Biochemist: Let's begin with the surface that this antibody covers. The target is a phage gp6-like head-tail connector protein from Bacillota, possibly one domain of it. The covered face is mostly helical, with a greasy, leucine-rich strip bordered by charged residues and a few loops. The target's sequence: MPGMTLLDKVKLHLRIDGSGDDVLLASLVSAAKQYLLNAGVREPNVEEEGNGKLSLYELAVSLYVGMIYDGDEKSKLDRAMTAIILQLKDYSGGDESA

The antibody's heavy and light variable domains, our first reference: VH: EVQLQQSGAELVKPGSSVKISCKTSGDTFTDYYMNWVKQSHGKSLEWIGNIYPGSGDTRYNQKFKGKATLTVDKSSSTAYIQLNSLTSEDSAVYYCARDGGRRHSVLSDNLEYWGQGTTLTVSS VL: DIVMTQSPASLSASVGDTVTITCRASEFSIVVLTWYQQKQGGSPQLLVYAQVVLADAVPSRFSGSGSGTQFSLKINRLQPEDFGTYYCQHSWDYSIAFGGGTKLEIK

Structural biologist: Numbering simply runs along each chain. All the structures and binding outcomes we discuss are computed; none has been measured. In the starting model, heavy V106 and L107 sit on the greasy strip around target L59, S62 and L63. Heavy R102 pairs with D70, heavy D109 with R15 and heavy E112 with K76. The light chain covers the helices alongside.

Biochemist: Take heavy G101R and E112V with light A50G. G101, in CDR-H3, only grazes target D72, and A50, in CDR-L2, grazes L59. E112, also in CDR-H3, has a salt bridge with K76. Is this variant a stronger binder?

Structural biologist: No, it's predicted to be a much weaker one, so the reference stays. The model can't place the new side chains reliably, so there are no new contacts to read. One plausible factor is that valine has no charge to offer K76.

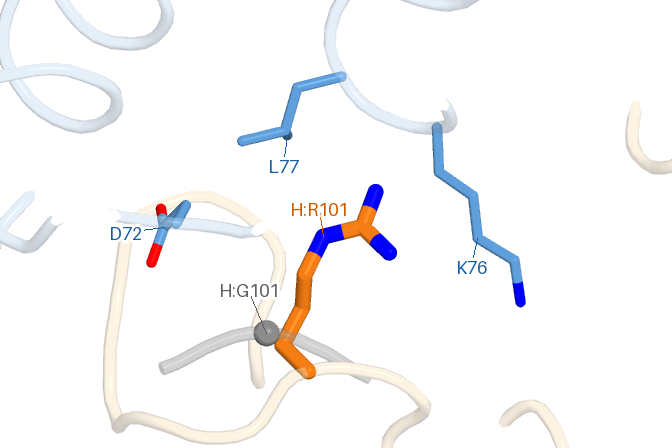
Heavy G101R near target residues D72, K76 and L77, with the old side chain gray, the new one orange and the target blue. Each close-up shows one of several predicted models, with close polar atoms joined by dashes; only those that persist from model to model count as bonds in the text.

Biochemist: Next, heavy G100P and S108N with light L54Y. G100's backbone hydrogen-bonds to K76. S108, also in CDR-H3, lies near R15, and L54, in CDR-L2, lies near R79. I'm curious whether this leaves the target bound more firmly than the reference does.

Structural biologist: Much less firmly, by prediction, and the reference is unchanged. Again the placement is too uncertain to interpret. Proline's rigidity may disturb the loop at 100, but the contacts can't confirm that.

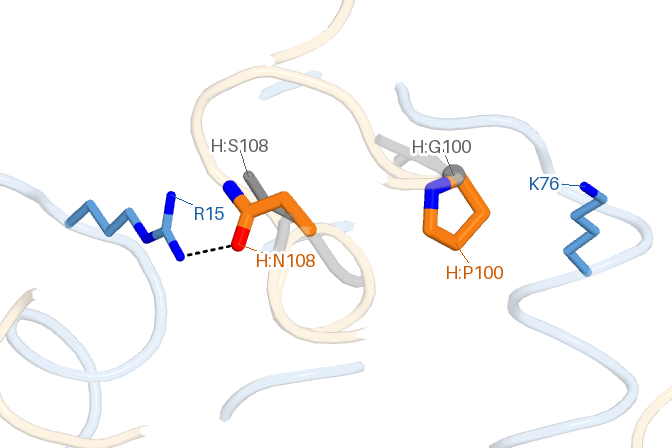
Heavy S108N and G100P, with target residues R15 and K76.

Biochemist: Now heavy L107Y with light Y49K and V53I. L107 packs against L63, K76 and L77. Framework Y49 lies close to K76, R79 and A80, and V53, in CDR-L2, rests on A80 and A83. Would this variant be a stronger or a weaker candidate?

Structural biologist: Much weaker, the model suggests, so the reference holds. Y107 keeps L63 and reaches M67, but leaves K76 and L77. I53 touches A80 and I84, while K49 has no lasting contact. Heavy R102 also loses its salt bridge with D70. A likely problem is like charge, with a lysine placed near target K76 and R79.

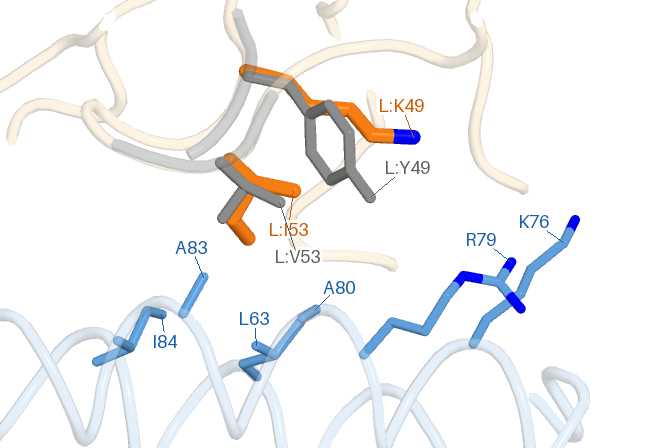
Light V53I and Y49K, with target residues including K76, R79, A80 and I84.

Biochemist: Consider heavy R103W and H104N with light Y94Q. R103's backbone bonds to D70. H104's side chain bonds to the backbone of L14 and R15 and packs on I16, Y69 and D70. Light Y94, in CDR-L3, covers R15 and hydrogen-bonds to D17. Do these changes raise, lower or preserve binding?

Structural biologist: They lower it sharply in the prediction, and the reference stands. The new side chains have no dependable placement. Asparagine is smaller than histidine and has no ring, so it may cover I16 and Y69 less well.

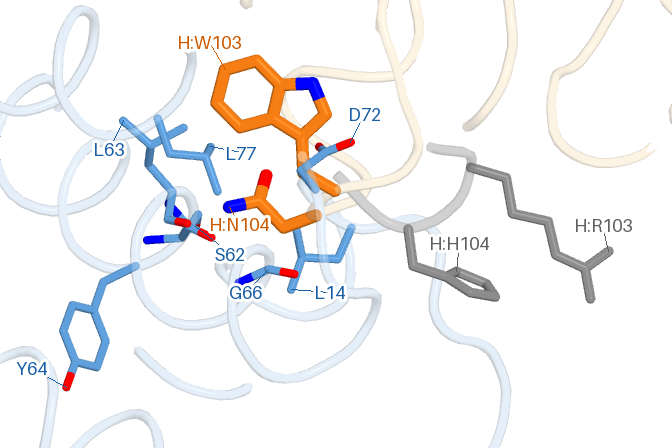
Heavy H104N and R103W, the variant laid onto the earlier design's pose, with target residues including L14, L63 and D72.

Biochemist: What about heavy G100P with light S29F and Y94R? G100 still offers its backbone bond to K76, Y94 still touches R15 and D17, and S29, in CDR-L1, brushes M1. Does this reduce affinity?

Structural biologist: Yes, predicted affinity decreases, though not drastically, and the reference remains. R94 stays against R15 and gains a salt bridge with D17, F29 packs on M1, and P100 rests on K76. Against those gains, heavy R102 loses its salt bridge with D70, which may cost more than they return.

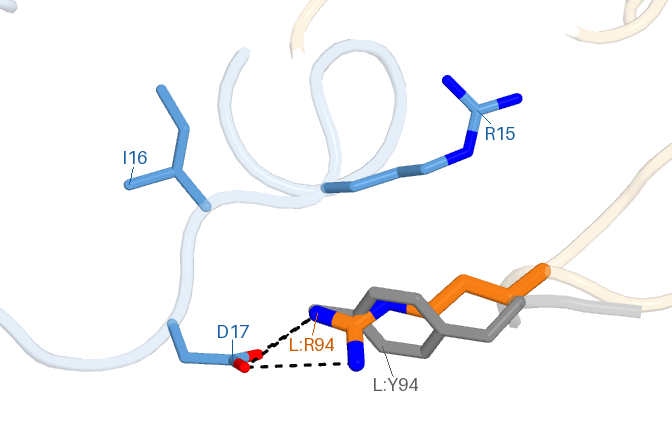
Light Y94R, with target residues R15, I16 and D17.

Biochemist: Then three light-chain changes: I30F, V52F and Y94S. I30 packs on M1, M4, K9 and H13, V52 on I84 and Q87, and Y94 on R15, with its bond to D17. Is this an upgrade over the reference?

Structural biologist: No, it's a predicted downgrade, a plain one, and is not adopted. F30 gains L12 and F52 gains L56, but S94 barely reaches R15 and loses D17. Serine is probably too small to replace tyrosine there.

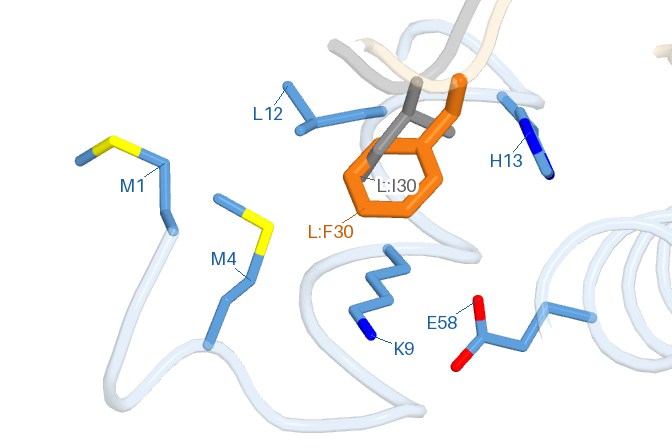
Light I30F, with target residues including M4, K9, L12 and H13.

Biochemist: Heavy G101Y and V106P come with light S29P. G101 grazes D72, V106 packs on L59, S62 and L63, and S29 brushes M1. Is this variant a stronger binder?

Structural biologist: Yes, it's predicted to be stronger, and it becomes the reference. Y101 packs on M67 and K76, P106 keeps all three of V106's contacts, and P29 meets G52. The whole pose shifts: heavy R102 now pairs with D72 instead of D70, and heavy R59 lies against R15. The rigid prolines may help hold the loops in shape, but the three changes can't be credited separately.

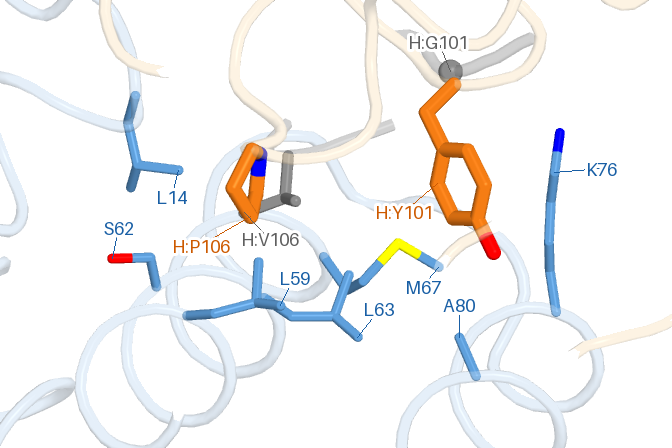
Heavy V106P and G101Y, with target residues including L59, L63, M67 and K76.

Biochemist: From that reference, try heavy P106L with light D56N and Y94V. P106 covers L59, S62 and L63, D56, in CDR-L2, has a salt bridge with R79, and Y94 packs on R15. Does the target end up bound more firmly?

Structural biologist: Far less firmly, according to the model, so the reference stays. No reliable placement emerges for the new residues. Asparagine is neutral and can't keep D56's salt bridge, which may contribute.

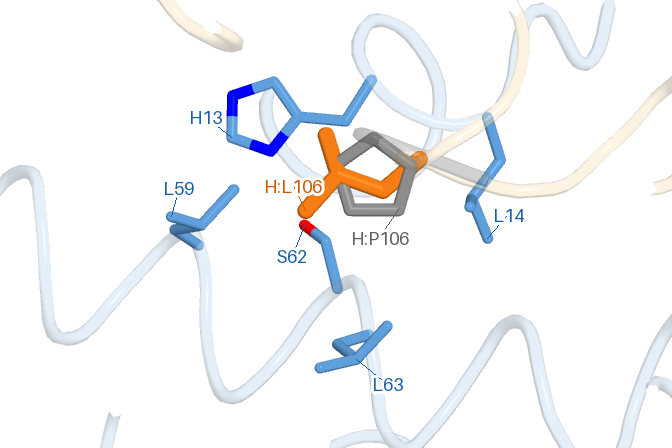
Heavy P106L, with target residues H13, L14, L59, S62 and L63.

Biochemist: Next are heavy S108Y with light F28N and L54F. S108 has no lasting contact now, F28, in CDR-L1, packs on G52, and L54 lies near R79. Stronger candidate or weaker?

Structural biologist: Much weaker, it's predicted, and the reference is kept. Y108 does pack on R15, but N28 and F54 hold nothing steadily. Light A50 and Q51 both lose their hydrogen bonds to Q87. Small, polar asparagine probably can't replace phenylalanine's packing.

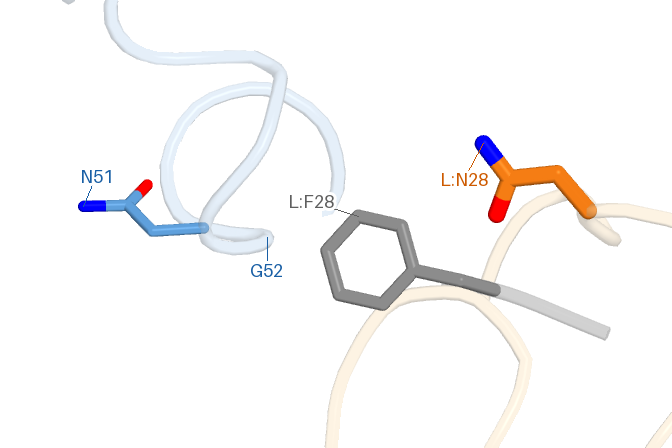
Light F28N, with target residues N51 and G52.

Biochemist: Heavy Y101V and D109L come with light L54A. Y101 packs on M67 and K76, D109 lies close to R15, and L54 is near R79. Do they raise, lower or preserve binding?

Structural biologist: They're predicted to lower it severely, so nothing carries forward. V101 only skims D72, K76 and L77. L109 packs on R15, and A54's backbone bonds to R79. Leucine does remove a negative charge beside R15, which is a reasonable suspect.

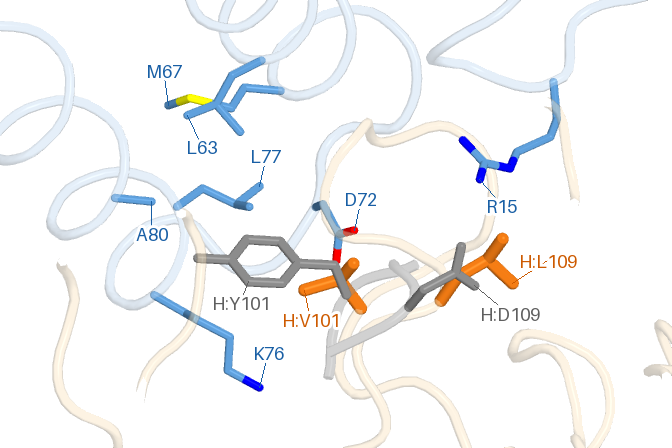
Heavy Y101V and D109L, with target residues including R15, M67 and K76.

Biochemist: Now heavy P106F with light V52Q and D93F. P106 is on L59, S62 and L63, and V52 is on Q87. D93, in CDR-L3, packs on L12 and H13 and hydrogen-bonds to H13. Is affinity reduced?

Structural biologist: Yes, a large predicted decrease, and the reference holds. The model doesn't settle on positions for these side chains. Phenylalanine lacks the polar, charged group that D93 presents to H13, which may matter.

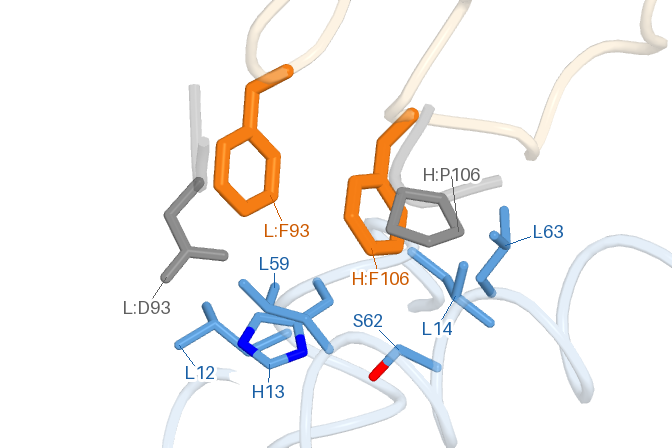
Heavy P106F and light D93F, with target residues including L12, H13, L59 and L63.

Biochemist: Three heavy-chain changes follow: Y101G, P106V and S108G. Two of them restore starting residues. Y101 packs on M67 and K76, P106 on L59, S62 and L63, and S108 on nothing steady. An upgrade?

Structural biologist: No, a steep downgrade by prediction, and the reference stays. V106 makes the same contacts as P106, G101 only grazes D72, and G108's backbone bonds to R15. The pose shifts again, and heavy R102 loses its salt bridge with D72. That loss may contribute, but the contacts don't fully explain so large a drop.

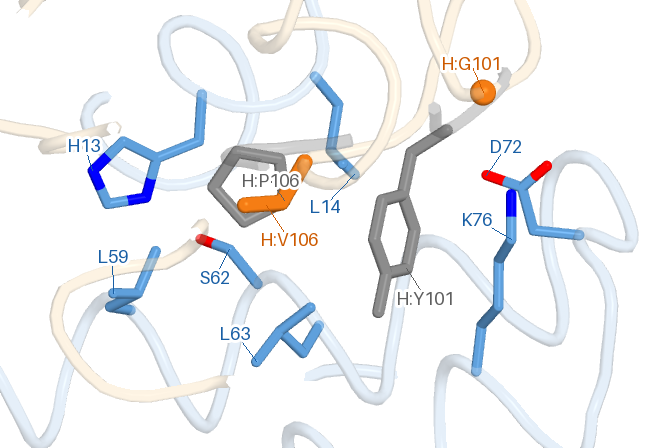
Heavy P106V and Y101G, with target residues including L59, L63, D72 and K76.

Biochemist: Heavy R102L and P106D come with light V52T. R102 packs on D70 and D72 and has a salt bridge with D72. P106 sits on L59, S62 and L63, and V52 on Q87. Is it a stronger binder?

Structural biologist: No, it's expected to be much weaker, and the reference remains. The new side chains can't be placed with confidence. Leucine gives up the charge that meets D72, and aspartate would put a charge against a greasy patch. Either could hurt.

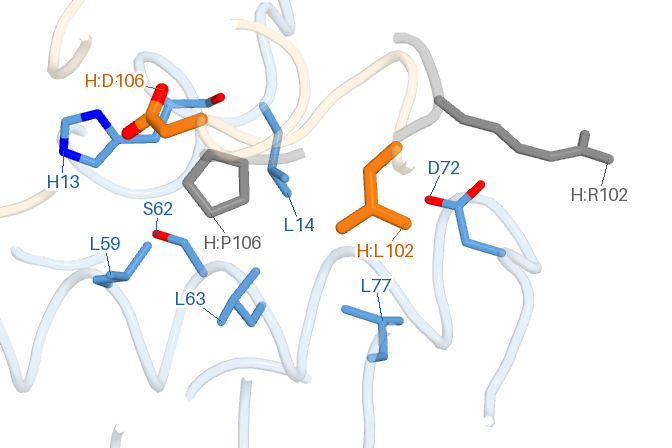
Heavy P106D and R102L, with target residues including L59, L63 and D72.

Biochemist: Then heavy R102K and H104Y with light L54F. R102 has the same contacts with D70 and D72. H104 bonds to L14's backbone, packs on I16, Y69 and D70, and has a backbone bond to D70. L54 is near R79. Is the target held more firmly?

Structural biologist: Much less firmly, in the prediction, so the reference is unchanged. K102 packs on D72 alone, without the salt bridge. Y104 keeps the packing but loses both hydrogen bonds, and F54 still only skims R79. Losing H104's polar contacts is a likely part of the cost.

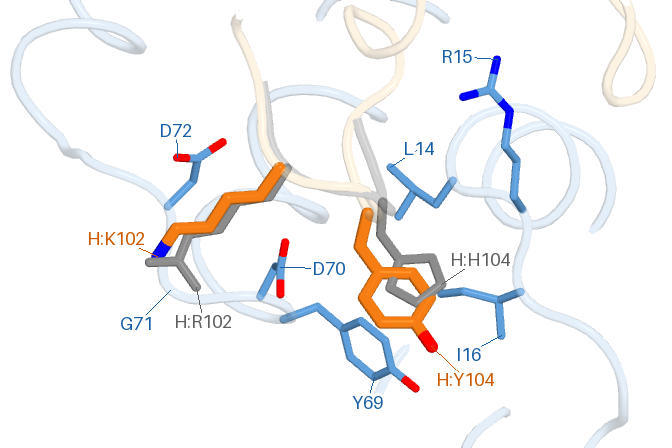
Heavy H104Y and R102K, with target residues including L14, I16, Y69, D70 and D72.

Biochemist: Heavy P106V and D109R arrive with light V52Y. P106 covers L59, S62 and L63, D109 is close to R15, and V52 is on Q87. Stronger or weaker?

Structural biologist: Weaker, it's predicted, by a plain margin, and the reference stands. V106 repeats P106's contacts, and Y52 spreads over L56, A83, I84 and Q87. R109 packs on H13 and bonds to its backbone, but it also puts a positive charge near R15, and that repulsion may offset the added contacts.

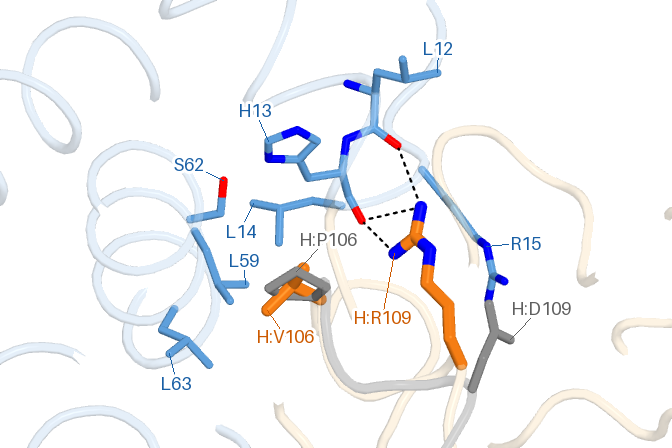
Heavy P106V and D109R, with target residues including H13, R15, L59 and L63.

Biochemist: Heavy R59Q, Y101G and R102K come together. R59, in CDR-H2, lies against R15 despite the like charge. Y101 packs on M67 and K76, and R102 on D70 and D72, with its salt bridge to D72. Do they raise, lower or preserve binding?

Structural biologist: They're predicted to raise it, and this becomes the reference. Q59 touches nothing steadily, and G101 only grazes D72. K102 still packs on both aspartates and adds a backbone bond to D72. Elsewhere, heavy Y32 now packs on K74, and light Y49 bonds to K76's backbone. Relief of the R59–R15 repulsion may help, though the changes aren't tested apart.

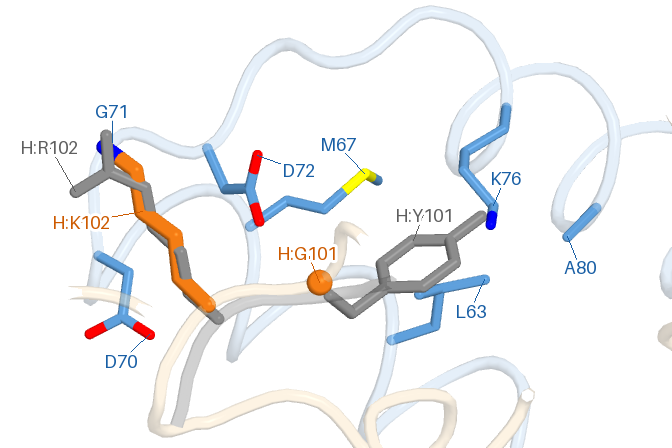
Heavy R102K and Y101G, with target residues including M67, D70, D72 and K76.

Biochemist: Consider heavy S55D and H104R with light V31L. S55, in CDR-H2, has no steady contact. H104 bonds to L14 and D70 and packs on I16, Y69 and D70. V31, in CDR-L1, packs on the target's own S55 and L56. Does this reduce affinity?

Structural biologist: Yes, very markedly in the prediction, and the reference stays. R104 turns to R15, another positive charge, while D55 and L31 hold nothing steadily. The pose shifts, and heavy Y32 and Y33 lose K74 and R15. Repulsion at 104 is a plausible contributor.

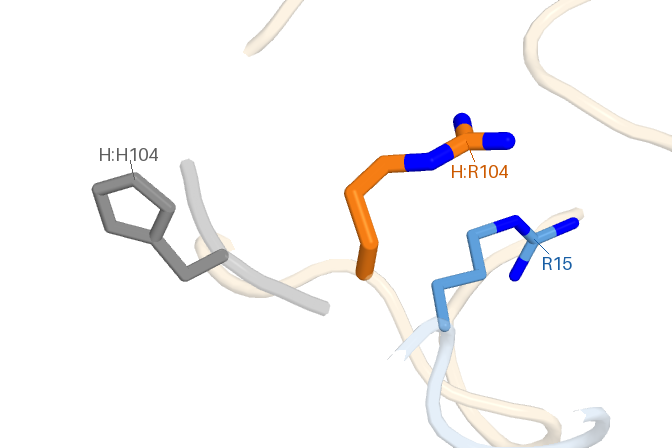
Heavy H104R beside target residue R15, with the old binder laid onto the new pose.

Biochemist: So which design comes out best overall?

Structural biologist: The reference we now hold, predicted to bind far better than the start. It differs by heavy R59Q, R102K and V106P and light S29P; heavy 101 is glycine again. The full sequences: VH: EVQLQQSGAELVKPGSSVKISCKTSGDTFTDYYMNWVKQSHGKSLEWIGNIYPGSGDTQYNQKFKGKATLTVDKSSSTAYIQLNSLTSEDSAVYYCARDGGKRHSPLSDNLEYWGQGTTLTVSS VL: DIVMTQSPASLSASVGDTVTITCRASEFPIVVLTWYQQKQGGSPQLLVYAQVVLADAVPSRFSGSGSGTQFSLKINRLQPEDFGTYYCQHSWDYSIAFGGGTKLEIK

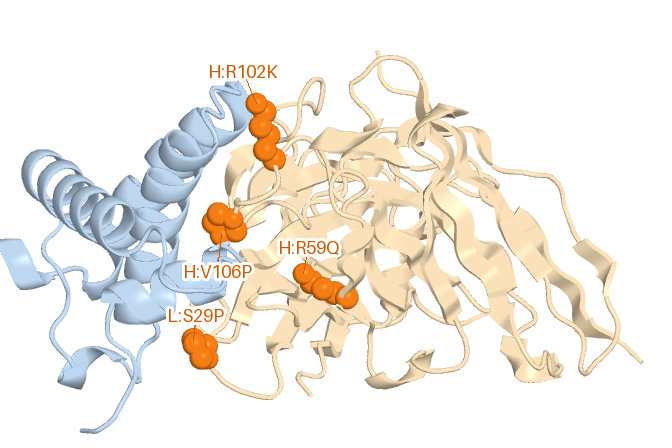
The whole final complex, target pale blue and binder pale orange, with the side chains that differ from the start as orange spheres.

Biochemist: What does this target want from a binder?

Structural biologist: The predictions favor a compact, greasy residue at heavy 106, against L59, S62 and L63. Proline is in the best design; leucine, phenylalanine, aspartate and a return to valine all come in weaker variants. Heavy L107 extends that patch. At heavy 104 they favor histidine, which combines packing with hydrogen bonds, over asparagine, tyrosine or arginine.

Charge should be matched. Heavy 102 suits a positive residue facing D70 and D72, though lysine appears in both a better and a much weaker variant. Acids fit at heavy 109 near R15, heavy 112 near K76 and light 56 near R79. Extra positive charge near R15 looks best avoided.

On the light chain, the predictions favor keeping aromatic Y49 by K76, small V52 by Q87, D93 by H13 and Y94 over R15. Heavy 101 stays unsettled, since both tyrosine and glycine appear in improved designs. Almost every lesson comes from changes made together, so each is a lead to test singly.